Designing a minibinder for an archaeal NUDIX hydrolase

The surface that this binder covers on its target, an archaeal NUDIX hydrolase, consists of beta strands and neighboring loops, where aliphatic and aromatic side chains lie among charged ones. The binder is a 70-residue miniprotein that meets it with a short strand, two helices and adjoining loops. All structures and binding effects described here are computed, and none has been checked by experiment.

Target sequence: MIPIETYKKILDVMPIVCVDLCIRHKGKLLLIKRNNEPEKGKWWLPGGRLLKHETLEQCAWRKLSEETNLENGKILCRVGPYETMFEEAPFDITSGVHSVNVAFLIEVDDISTLKFDTNKQVLQDCKFFK

Starting binder sequence: MTDEDFLFLTLEEILELAEYDLKHGDHKSGYYIARIALDFLIEEAENEGDPEEVEKYKKYMKELEAKYKR

Predicted starting complex, target first:
């Protein structure tokens, strides 16, 4: 894990690489509500930053486990790369956040272990919209 | 966490959500999500052998790029 003050400098001057997860269960994909800037209150995909020495798929598996506690998925395909450039950023960074992203479609048959954020309760039942 | 903290949506519903964001000024996030949804919808249509559906989504993707890219 990068020290927070070093990470702030990296975000300020460099693009980062992120992986987003399109987690599919019974024909529907998981979205979560962001609790932090940028885009607080918006519906977004689980995901996170690629670590040094990780492949994109290794990052996808790590973030699946970290973000949702799901372990038994199957990567079906990948789309991207995409560029995102947000003016709003975490950690009081005024230069914004620039990322290059790829998104994985991951099929998960069993979501009984689904759990979010260690500091907040994760709902057992997922709401489905048509 | 409540039911309101996460959703499971179809790709078409995600595209509709992204279109809502685009219409309401959230251009960068809406564009990003719309592109992901469209790319997967195109993949699905190609895998199902539905060239009309592929062309429909590719045309819409080009329209979004012309209007919102960057």
């Amino acid at each position: 894990m990068i020290p927070i003050e070093t990470y702030k400098k990296i975000l300020d001057v460099m693009p980062i690489v992120c992986v987003d997860l399109c987690i599919r269960h019974k024909g529907k994909l998981l979205l979560i509500k962001r609790n932090n800037e940028p885009e607080k209150g918006k519906w977004w995909l689980p995901g996170g930053r690629l670590l040094k020495h990780e492949t994109l798929e290794q990052c996808a598996w790590r973030k699946l486990s970290e973000e949702t506690n799901l372990e038994n998925g199957k990567i079906l395909c990948r789309v991207g790369p995409y560029e995102t450039m947000f003016e709003e950023a975490p950690f009081d960074i005024t230069s914004g956040v620039h990322s290059v992203n790829v998104a994985f479609l991951i099929e998960v048959d069993d979501i009984s272990t689904l759990k979010f954020d260690t500091n907040k309760q994760v709902l057992q039942d997922c709401k489905f919209f048509k | 966490m409540t039911d309101e903290d996460f959703l499971f949506l179809t790709l078409e519903e995600i595209l509709e959500l992204a279109e809502y964001d685009l219409k309401h000024g959230d251009h960068k996030s809406g564009y990003y999500i719309a592109r992901i949804a469209l790319d997967f919808l195109i993949e699905e249509a190609e895998n199902e052998g539905d060239p009309e559906e592929v062309e429909k989504y590719k045309k819409y993707m080009k329209e979004l790029e012309a209007k919102y890219k960057r």

At the start, the backbones of binder D5, L7 and L9 hydrogen bond to those of target K33, L31 and L29. The binder's second helix lies across target W44, Y82 and nearby residues. Each candidate is made from the best design so far and compared with it.

What happens with E13->R in the binder's first helix and D26->Y in a loop?

Prediction: Binding is expected to be far weaker, and the starting design stays. Binder E13 has no steady target contact, while D26 forms a salt bridge with target K42 and sits near the like charge of target E39. The candidate cannot be placed reliably on the target, so its contacts cannot show which substitution is responsible.

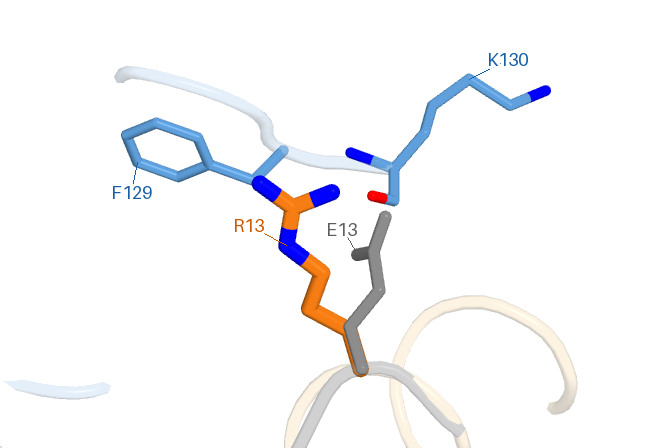
Binder E13->R near target F129 and K130, with the candidate overlaid on the earlier pose, the old side chain in gray, the new one in orange and target residues in blue. Here and below, any dashes link polar atoms that lie close in one sampled model; the text counts only contacts that most of the models share.

How do F6->Y in the binder's strand and L11->F in its first helix fare?

Prediction: The pair is predicted to be neutral and is not kept. Binder Y6 retains the phenylalanine's contacts with target L30 and F116 and adds I32 and L114, while F11 rests on target L29 as the leucine does. The second helix also gains some packing, so added contacts need not mean higher predicted affinity.

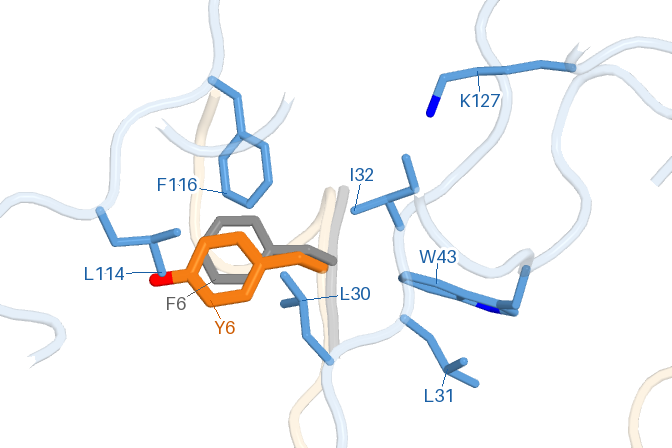
Binder F6->Y among target L30, I32, L114 and F116.

What does L7->V do in the binder's strand?

Prediction: Predicted affinity is about the same, and leucine stays. Valine loses touch with target F129 but preserves the packing against target W43 and the backbone hydrogen bond to L31. The longer reach of leucine appears dispensable.

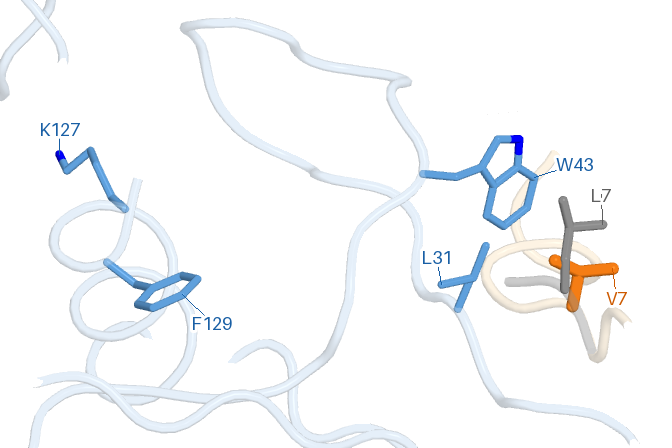
Binder L7->V beside target L31, W43 and F129.

What follows from T10->I, in the loop just after the binder's strand?

Prediction: This substitution is predicted to be strongly deleterious and is discarded. Binder T10 lies against target K28, whereas the isoleucine candidate has no dependable bound arrangement. A threonine just before a helix often caps it with its hydroxyl, which isoleucine lacks, but that explanation is only an inference.

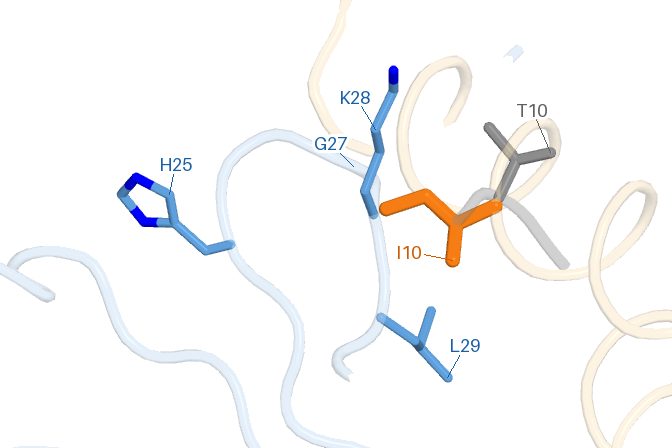
Binder T10->I overlaid on the earlier pose, near target H25, G27, K28 and L29.

How does the binder's strand respond to F8->M?

Prediction: Predicted binding is essentially unchanged, so methionine is not adopted. Binder F8 touches target H25, K28, L29, L30, I111 and L114, and M8 keeps only K28, L29 and L30. Elsewhere, binder S29 gains a hydrogen bond to target K42. A flexible nonpolar side chain seems adequate here despite covering less surface.

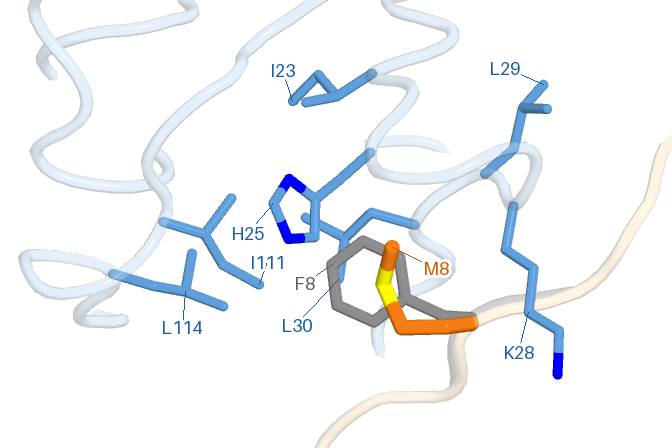
Binder F8->M among target H25, K28, L29, L30, I111 and L114.

What is the effect of M1->E at the binder's N terminus?

Prediction: The change is predicted to be neutral and is set aside. Methionine leans on target F116, while glutamate finds no lasting partner, which suggests that this terminal contact contributes little.

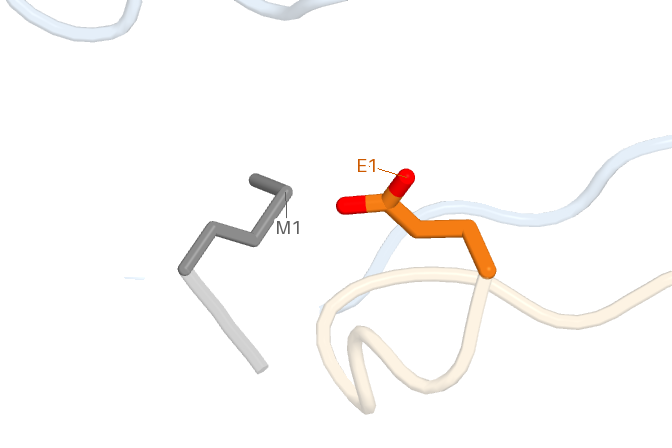
Binder M1->E, with the old binder overlaid on the new pose and no target residue near enough to draw.

What about D39->E with E43->G, both in the binder's second helix?

Prediction: This candidate is expected to be a weaker binder and is dropped. Binder E39 keeps the aspartate's hydrogen bond to target Y82 but loses its packing against V79. Glycine gives up the glancing contact of binder E43 with target C77, and binder F6 leaves target F116. Lost packing or glycine's tendency to loosen a helix could each contribute.

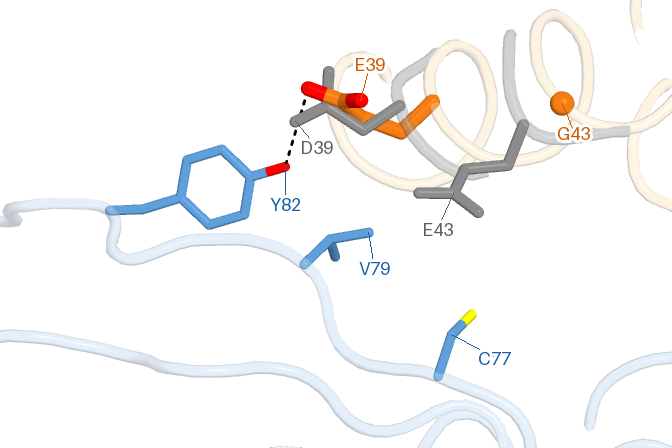
Binder D39->E and E43->G facing target C77, V79 and Y82.

How does M1->V fare at the start of the binder chain?

Prediction: Predicted affinity hardly moves, and methionine stays. Valine maintains the contact with target F116 and also reaches T118, again suggesting that packing at this end matters little.

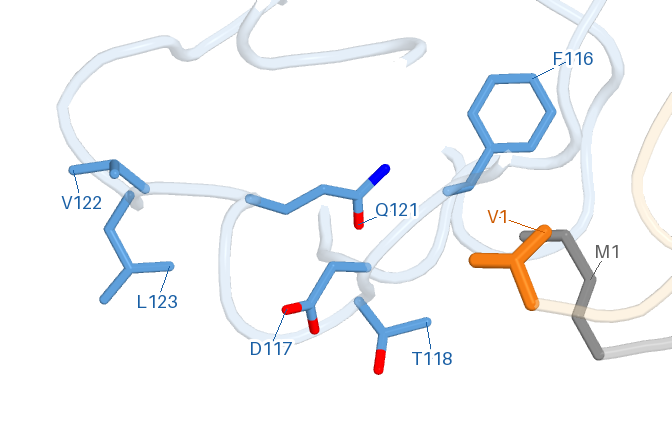
Binder M1->V near target F116 and T118.

What does D3->N do in the binder's opening loop?

Prediction: It is predicted to be neutral, so the best design so far is unchanged. Binder D3 only grazes target D125, and asparagine has no steady contact. Removing a charge this peripheral seems to have little consequence.

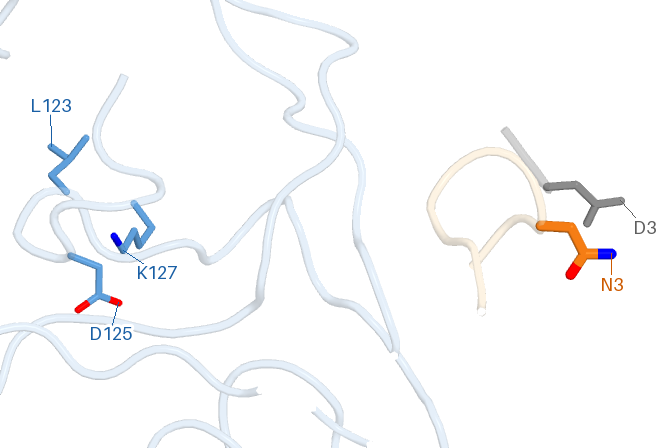
Binder D3->N near target L123, D125 and K127.

What happens with F8->W in the binder's strand?

Prediction: Predicted affinity is higher, and this becomes the best design so far. Like phenylalanine, tryptophan lies against target H25, K28, L29, L30 and I111, though it no longer touches L114. Its larger ring may fill this largely nonpolar site more snugly, but the contacts alone do not explain the gain.

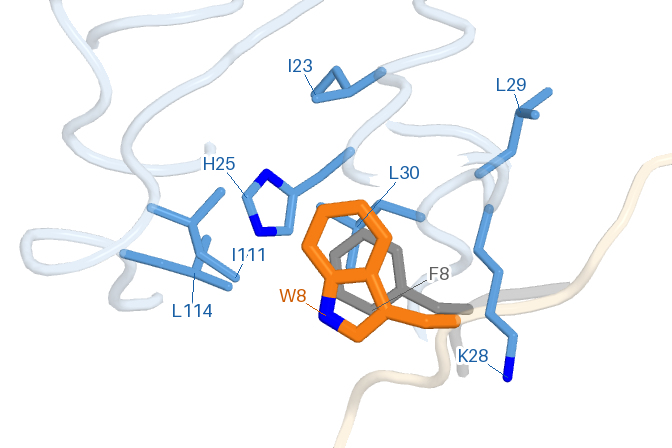
Binder F8->W among target I23, H25, K28, L29, L30 and I111.

What comes of D5->N in the binder's opening loop with E44->D in its second helix?

Prediction: Binding is expected to be about as strong as before, and neither is kept. Binder N5 preserves the backbone hydrogen bond to target K33, which needs no particular side chain, and the shorter D44 still forms the salt bridge with target R24. Elsewhere, binder F6 gains target K115 and binder E43 loses target C77.

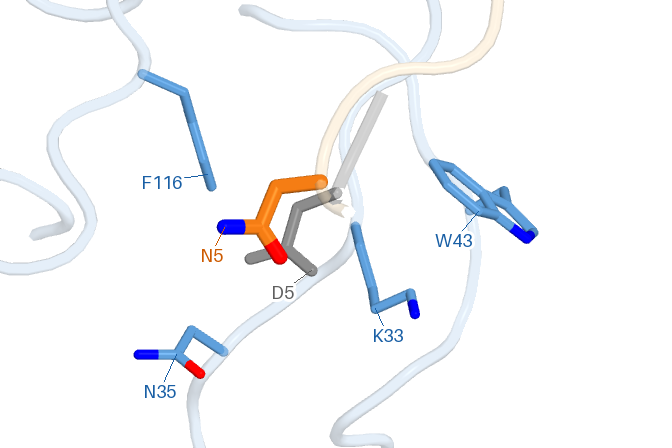
Binder D5->N near target K33, N35, W43 and F116.

How does the binder's second helix respond to R35->H with D39->G?

Prediction: Predicted affinity is lower, and the pair is discarded. Histidine rests on target Y82 as arginine does, but glycine loses the aspartate's hydrogen bond to Y82 and only brushes target V79. Binder Y32 also loses its hydrogen bond to target N101. Both candidates that alter binder D39 reduce contact with target V79 and put a glycine in the helix, so those possible causes cannot be separated.

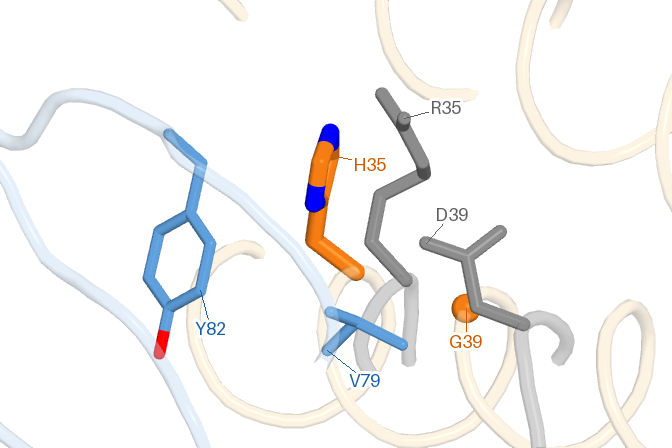
Binder R35->H and D39->G facing target V79 and Y82.

What is the effect of D26->Q in the loop between the binder's helices?

Prediction: The substitution is predicted to be neutral, and aspartate stays. The salt bridge with target K42 becomes a hydrogen bond, so an uncharged polar partner appears sufficient. Loss of this charge alone is therefore unlikely to explain the earlier result for E13->R with D26->Y.

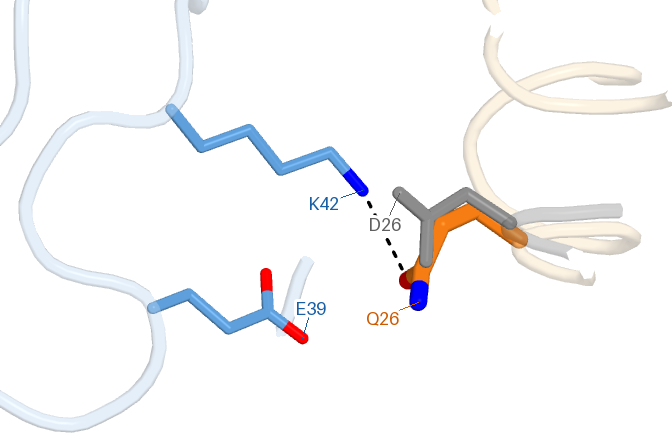
Binder D26->Q beside target E39 and K42.

What follows from K28->E, early in the binder's second helix?

Prediction: Predicted binding is stronger, and E28 is carried forward alongside W8. Both lysine and glutamate hydrogen bond to the backbone of target M85 and touch F86, but glutamate also packs against T84 and M85. Binder S29 gains contact with target F86 and binder R70 with target M85, while binder Y32 loses its hydrogen bond to target N101. A carboxylate can accept a hydrogen bond from a backbone amide, and the shorter side chain may let the helix settle closer.

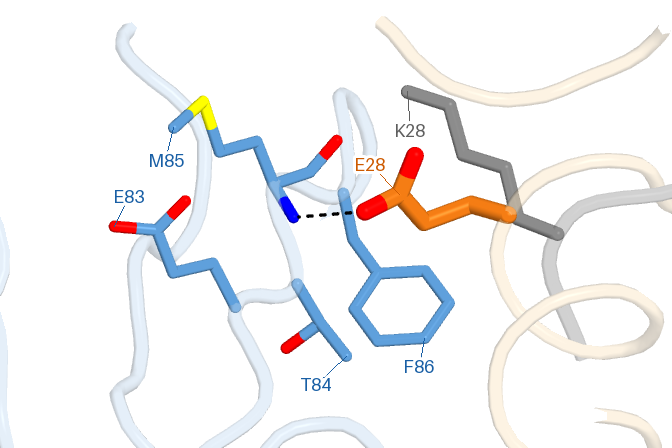
Binder K28->E beside target E83, T84, M85 and F86.

How do D3->N in the binder's opening loop and F40->L in its second helix fare together?

Prediction: The candidate is expected to be a stronger binder, and both substitutions are kept. Binder position 3 has no steady contact before or after. Leucine retains the phenylalanine's packing against target C22, V79 and L105 but not C77. Elsewhere, binder L17 gains target W43 and binder M1 loses target F116. Since D3->N alone is predicted to be neutral in an earlier design, F40->L is the likelier cause, perhaps because leucine fits this nonpolar patch more easily than a rigid ring.

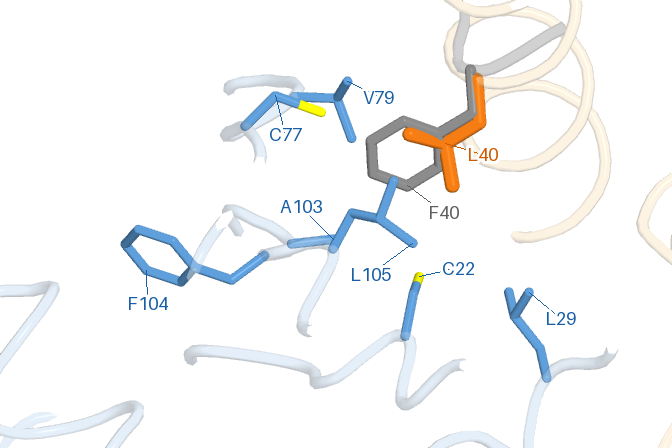
Binder F40->L among target C22, C77, V79 and L105.

What does F6->Y do on its own in the binder's strand?

Prediction: Predicted affinity is about level, and phenylalanine stays. Binder F6 here touches target L30, I32 and F116, while tyrosine keeps only L30. Binder S29 gains packing and a hydrogen bond with target E39, which may offset that loss.

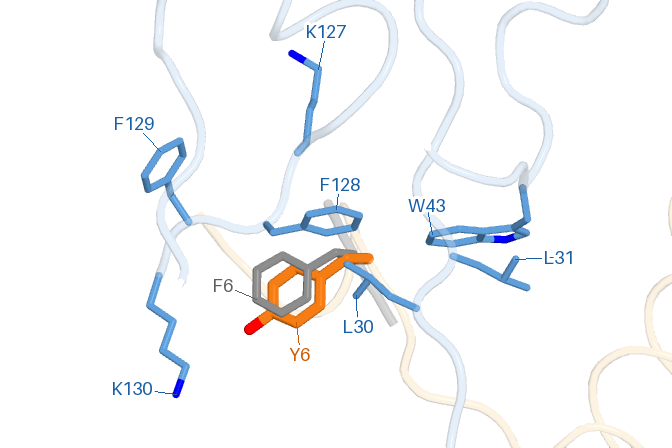
Binder F6->Y near target L30, L31, W43 and F129.

The best design overall carries D3->N, F8->W, K28->E and F40->L. Its predicted binding is far stronger than that of the starting design, and its interface is modeled with confidence.

Final binder sequence: MTNEDFLWLTLEEILELAEYDLKHGDHESGYYIARIALDLLIEEAENEGDPEEVEKYKKYMKELEAKYKR

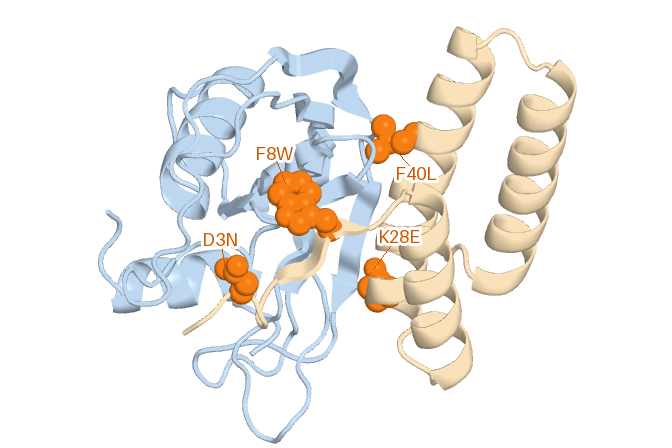
The final complex, with the target in pale blue, the binder in pale orange and the side chains that differ from the start as orange spheres.

The predictions favor a binder whose backbone pairs with target L29, L31 and K33, with nonpolar side chains along the strand. Tryptophan does best of the residues tried at binder position 8, and in the final design it lies against target I23, H25, K28, L29, L30 and I111. Binder position 6 accepts phenylalanine or tyrosine, and position 7 leucine or valine.

Along the second helix, the favored design has glutamate at position 28 against target M85 and F86, and leucine at position 40 against target C22, V79 and L105. Between them, binder Y32 hydrogen bonds to target D20, and binder I33 and I36 cover target W44, L45, Y82 and A103, although no candidate varies these binder positions. At the edges, aspartate or glutamine at binder position 26 suits target K42, and either acidic residue at position 44 suits target R24.

The predictions argue against isoleucine in place of binder T10 and against combining E13->R with D26->Y. On the evidence of paired substitutions only, they also favor keeping binder D39 against target V79 and Y82 and avoiding new glycines in the second helix.